Interviewer: The target is a baseplate J/gp47 family protein from Negativicutes.

Target sequence: MYTINQIHNTILQGVPDDYQKTEGFPTYDITRGVAFGQYQLWKKAFLVEEKQNVDNLEGSELDAWCAQRVGLTRNSAVKAKAVMKIVSGSGRIVAGDLFETVDRIQFESTETKTVSQGDTFNVQAVVAGTSGNVAADTITQIPVTINGIGSVTNPDPAEGGYAEETDDEFRKRYYEKLQIPATCGNKYHYIAWAKAVDGVGNARVFPCWNGRNTVKVVIIGNDNKPASDSLVKAVQDYIDPGKRGYGEGQAPVGAVCTVKAADTVSVSVSVSVSVSVSVSSSEDLETIKENVTSAIDAYISSQAFAAVDSATDYISYARIGAAIIGTTGVLDYADLQVNGGTSNIVIPKESVAVLGGVTYAD

Starting minibinder: SDQDEKIERAMELLQKMFELVEELDGDFVEKFTELIDEYVELFAEVIFPGGDESAAGEFAKIIYEQVSEILEVVVKHRDSSN

Designer: All structures and binding outcomes here are computed predictions, not measurements.

Interviewer: Suppose we introduce L14T+D79H. What happens to binding?

Designer: Predicted binding falls sharply. The binder's Leu14, in helix 1, lies against target Gly37 and Gln38, while its Asp79 has no lasting contact. The variant finds no reliable pose. Short, polar threonine may cover the surface over the glycine poorly, though neither substitution is tested alone.

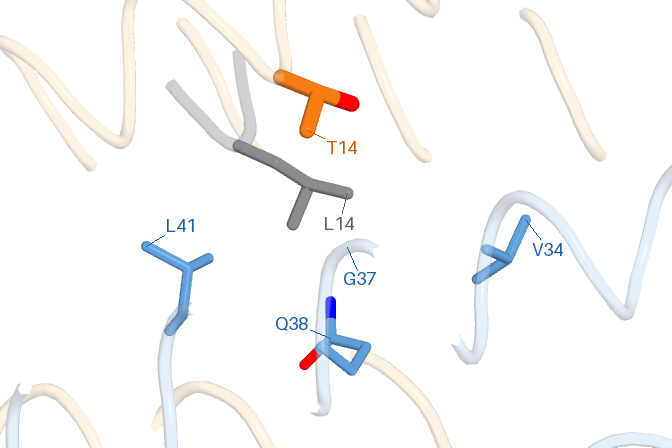
L14T near target Val34, Gly37, Gln38 and Leu41, with the old side chain gray, the new orange and target residues blue. Only one of the repeated predictions is pictured each time, with dashes for its possible hydrogen bonds; the description keeps to bonds found in a majority of the models.

Interviewer: Is D52V+I70F likely to hurt the interaction?

Designer: Yes, badly, in the prediction, with no dependable placement left. The binder's loop residue Asp52 hydrogen-bonds to target Tyr19, which valine's side chain cannot do. Its Ile70, in helix 3, meets target Leu41 and Trp42, where a ring might be too bulky.

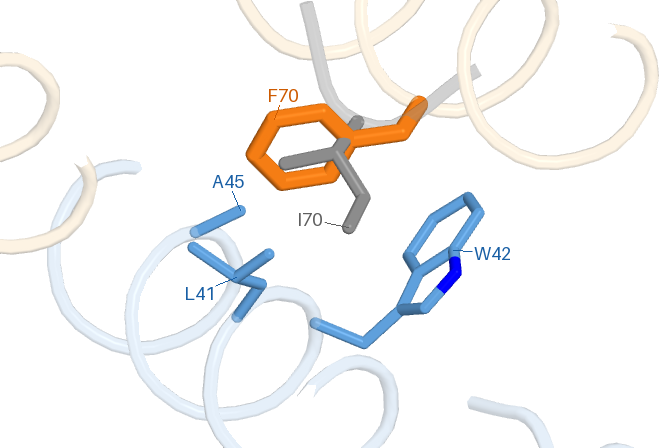
I70F beside target Leu41, Trp42 and Ala45.

Interviewer: How does L14K+L24M compare with the reference, our best design so far?

Designer: It is predicted to bind far more weakly, and its position is uncertain. Binder Leu24 only grazes target Val48, so I suspect Lys14, which would bring a charge against uncharged target Gly37 and Gln38.

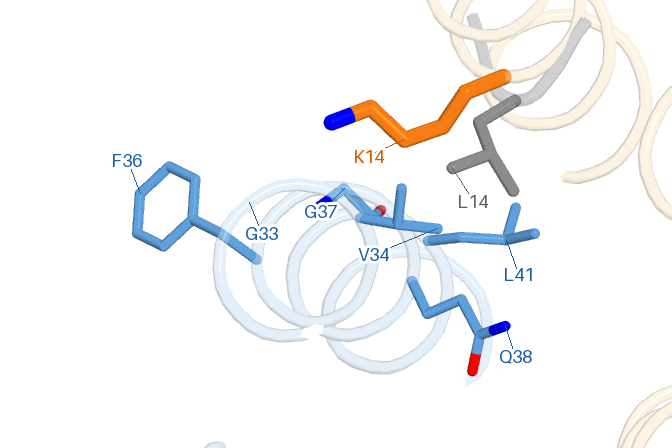
L14K overlaid on the reference pose, near target Val34, Gly37, Gln38 and Leu41.

Interviewer: Up, down or flat after V67I+R78Y?

Designer: About flat, as modelled. In the binder's helix 3, the larger Ile67 rests against target Gln38, which valine only brushes, without evident benefit. Neither arginine nor tyrosine at binder position 78 holds a contact. We keep the starting design.

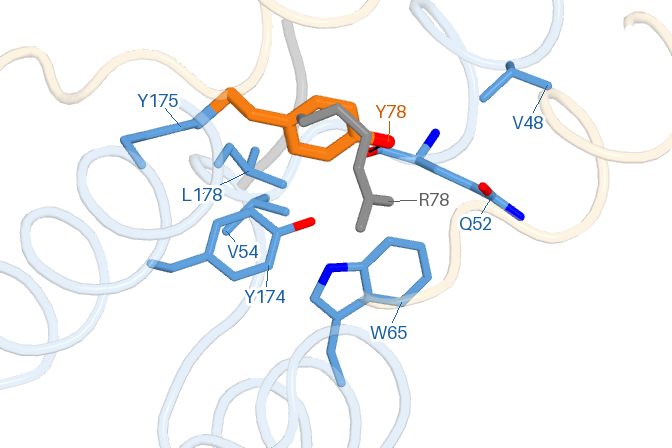
R78Y, with the old binder overlaid on the new pose, near target Val48, Gln52 and Trp65.

Interviewer: What happens with F59L+V73M?

Designer: Computed binding drops steeply, and no clear pose emerges. Both sit in binder helix 3: Phe59 covers target Ile11, Gly14 and Val15, and Val73 touches target Trp42. Leucine may be too small to replace that broad ring, but this pair cannot separate the two effects.

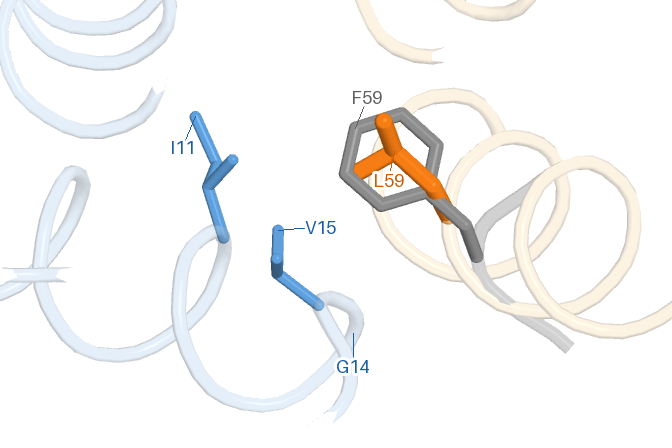
F59L beside target Ile11, Gly14 and Val15.

Interviewer: Would F18V+F32Y hurt?

Designer: Yes, the predicted loss is large, leaving no trustworthy pose. Phe18, in binder helix 1, spans target Gln40, Leu41 and Lys44, and valine probably lacks the reach. Phe32, in binder helix 2, hardly meets target Leu41, so an added hydroxyl might instead disturb the binder's own packing.

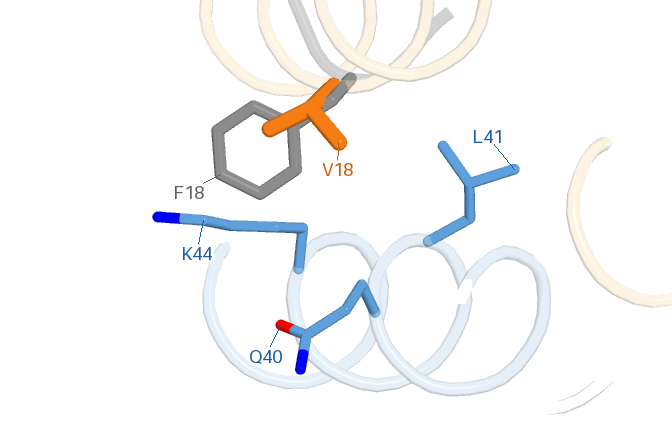
F18V beside target Gln40, Leu41 and Lys44.

Interviewer: Describe how F32I+Y39F binds relative to the reference.

Designer: Much more weakly, by prediction, with no settled arrangement. Tyr39, in binder helix 2, presses on target Val34 and Gln38 and hydrogen-bonds to the latter. Phenylalanine lacks the hydroxyl for that bond. However, binder Phe32 changes here as in the previous design, so losing it could explain both results.

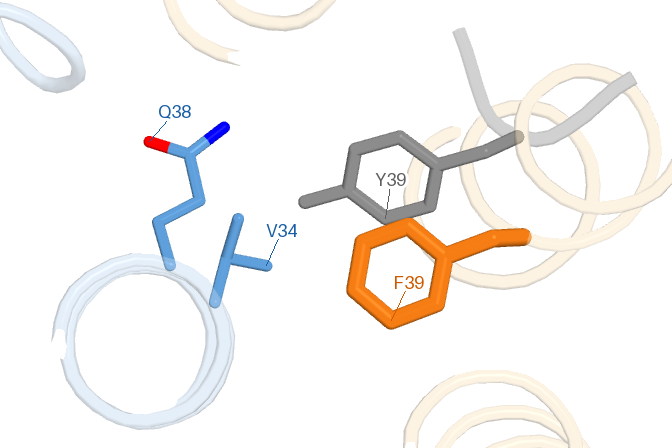
Y39F beside target Val34 and Gln38.

Interviewer: F18M+E22D: up, down or flat?

Designer: Up, in the model, and this becomes the reference. In binder helix 1, Met18 keeps phenylalanine's contacts with target Gln40, Leu41 and Lys44, and Asp22 keeps glutamate's salt bridge to Lys44. The unchanged contacts don't explain the gain. Methionine's length may preserve a reach that valine lacks.

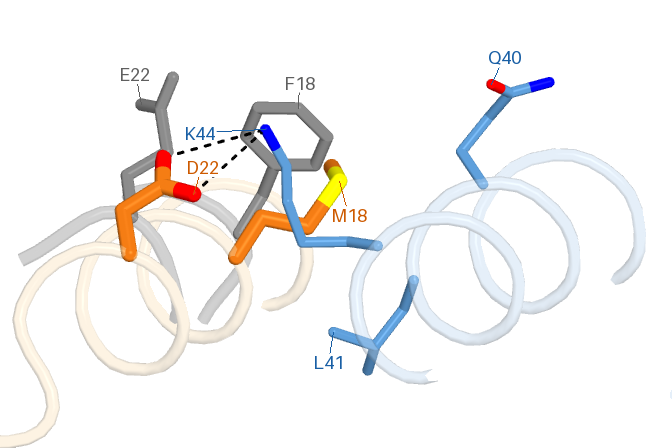
F18M+E22D beside target Gln40, Leu41 and Lys44.

Interviewer: Suppose we add V21L+V74K. What follows?

Designer: Predicted binding decreases greatly. Binder Leu21 touches target Lys44 just as valine does. In helix 3, Lys74 gives up valine's contact with target Ala45 and merely skims Val48 and Gln52. Helix 1 contacts rearrange too, with binder Ile7 and Met11 leaving target Ile30 and Val34. A long, charged side chain probably suits the spot by Ala45 poorly.

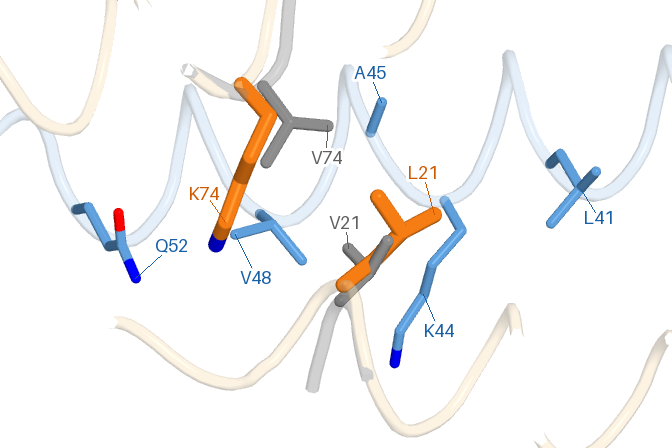
V21L+V74K near target Lys44, Ala45, Val48 and Gln52.

Interviewer: Is F43L+E69L likely to do harm?

Designer: No, predicted binding stays about level, and the reference stands. In binder helix 2, Leu43 retains target Val34 but loses phenylalanine's contacts with Ile11 and Thr31. In helix 3, Leu69 keeps target Trp42 but loses Tyr2, hydrogen bond included. Binder Val46 newly reaches target Ile30, which may compensate.

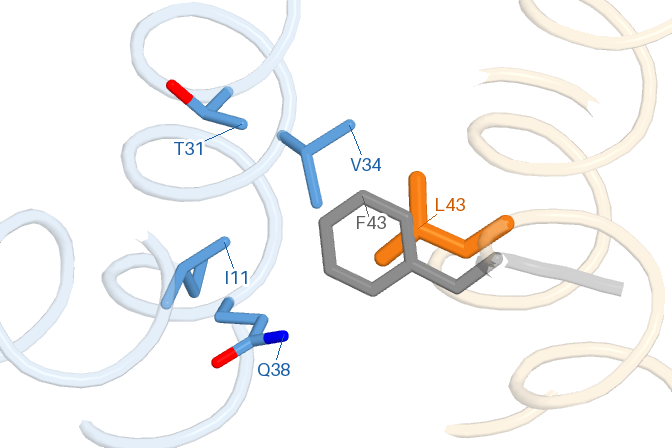
F43L beside target Ile11, Thr31 and Val34.

Interviewer: How does L14W+F59S compare with the reference?

Designer: It is expected to bind far more weakly, without a credible pose. Tryptophan at binder position 14 may crowd target Gly37 and Gln38, while Ser59 would leave target Ile11, Gly14 and Val15 largely uncovered. Either could suffice.

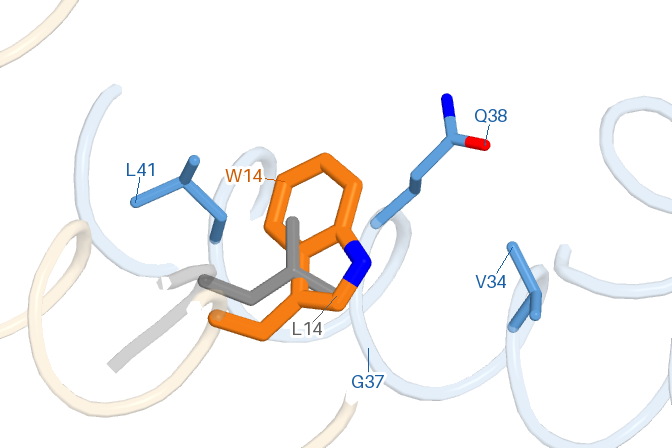
L14W near target Val34, Gly37, Gln38 and Leu41.

Interviewer: Which way does F48L+I63Y go?

Designer: Far down, in the prediction, and the placement is unresolved. The binder's Phe48 lies on target loop residues Val15, Pro16 and Tyr19, a good setting for an aromatic ring. Its Ile63, in helix 3, meets target Ile11. Leucine may underfill the first site, or tyrosine overfill the second.

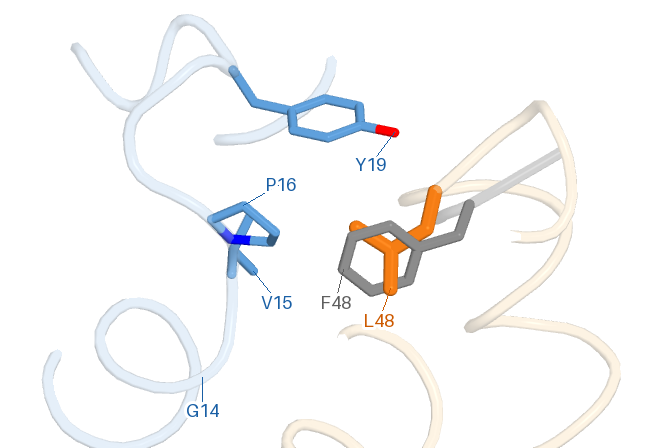
F48L beside target Gly14, Val15, Pro16 and Tyr19.

Interviewer: What happens on introducing A10L+V73M?

Designer: Predicted binding increases, making this the reference. Binder Met73 extends from valine's contact with target Trp42 onto Ala45, Phe46 and Glu49. In helix 1, Leu10 just brushes target Val34, which alanine does not steadily touch, while binder Met11 loses it. Methionine's wider coverage is the plausible contributor, though it isn't isolated. That also points toward F59L as the trouble in the earlier pairing with V73M.

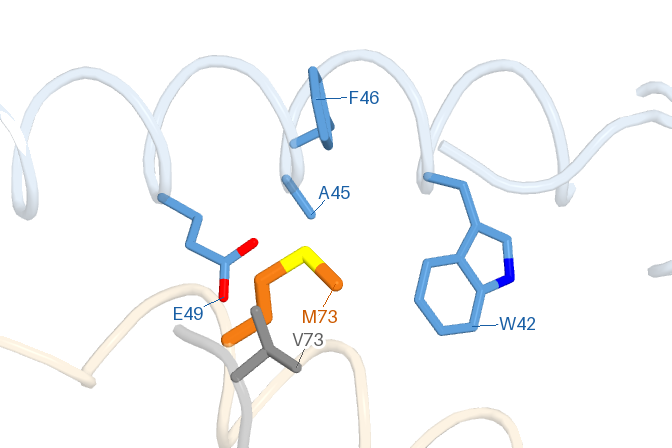
V73M beside target Trp42, Ala45, Phe46 and Glu49.

Interviewer: Would D22W+I62S hurt the interaction?

Designer: Yes, it is predicted to weaken it. Binder Trp22 touches target Lys44 and Leu47 and hydrogen-bonds to the Lys44 backbone, but forfeits the salt bridge. In helix 3, Ser62 only skims target Thr10 and Gly14, whereas isoleucine sits against Gly14. Binder Gln66 also loses its hydrogen bonds to target Gln38 and the Ile7 backbone. The new contacts apparently don't repay those losses.

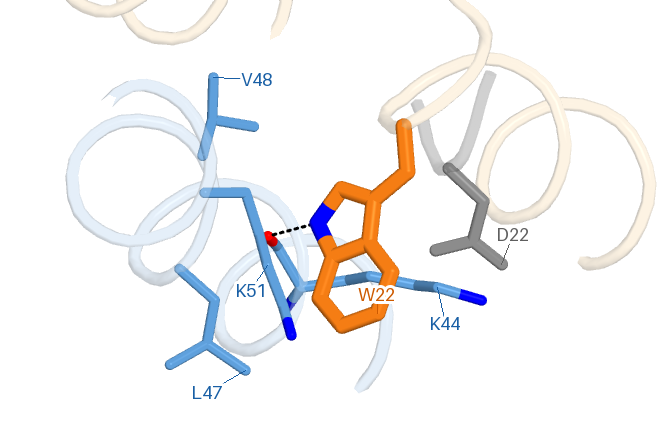
D22W, with the old binder overlaid on the new pose, near target Lys44, Leu47, Val48 and Lys51.

Interviewer: Which design is best overall?

Designer: The one carrying A10L+F18M+E22D+V73M. It has a confidently modelled interface and is predicted to bind far better than the start.

Final sequence: SDQDEKIERLMELLQKMMELVDELDGDFVEKFTELIDEYVELFAEVIFPGGDESAAGEFAKIIYEQVSEILEMVVKHRDSSN

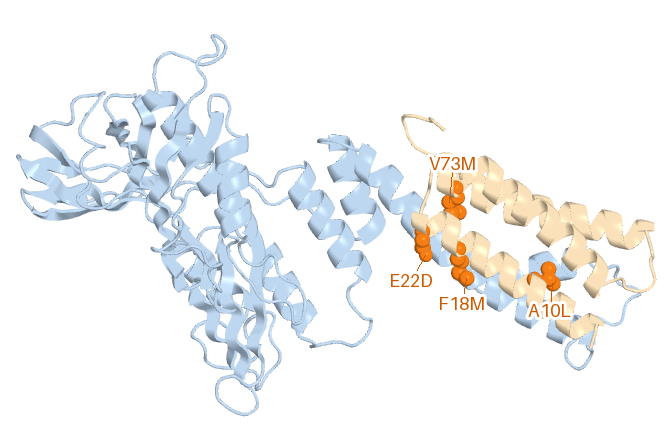
The final complex, target pale blue and binder pale orange, with side chains that differ from the start as orange spheres.

Interviewer: What does this target want from a binder?

Designer: The predictions favor broad nonpolar coverage with a few polar anchors, though paired substitutions leave each residue's share uncertain.

On the binder, that means leucine at 14 against target Gly37 and Gln38, and aromatic rings at 48 and 59 over the target's Ile11 to Tyr19 stretch. Long, flexible methionines suit 18, by target Leu41, and 73, by target Trp42 and Phe46. Compact hydrophobic residues at 63, 70 and 74 meet target Ile11, Trp42 and Ala45, respectively.

The favored anchors are an acid at binder position 22 for target Lys44, binder Tyr39 and Gln66 for target Gln38, and binder Asp52 for target Tyr19. Binder positions 43, 67, 69 and 78 appear more tolerant.

Avoid replacing the binder's Leu14 or Phe32, shrinking its Phe48 or Phe59, putting rings at 63 or 70, placing a charge at 74, or trading the salt bridge for bulk.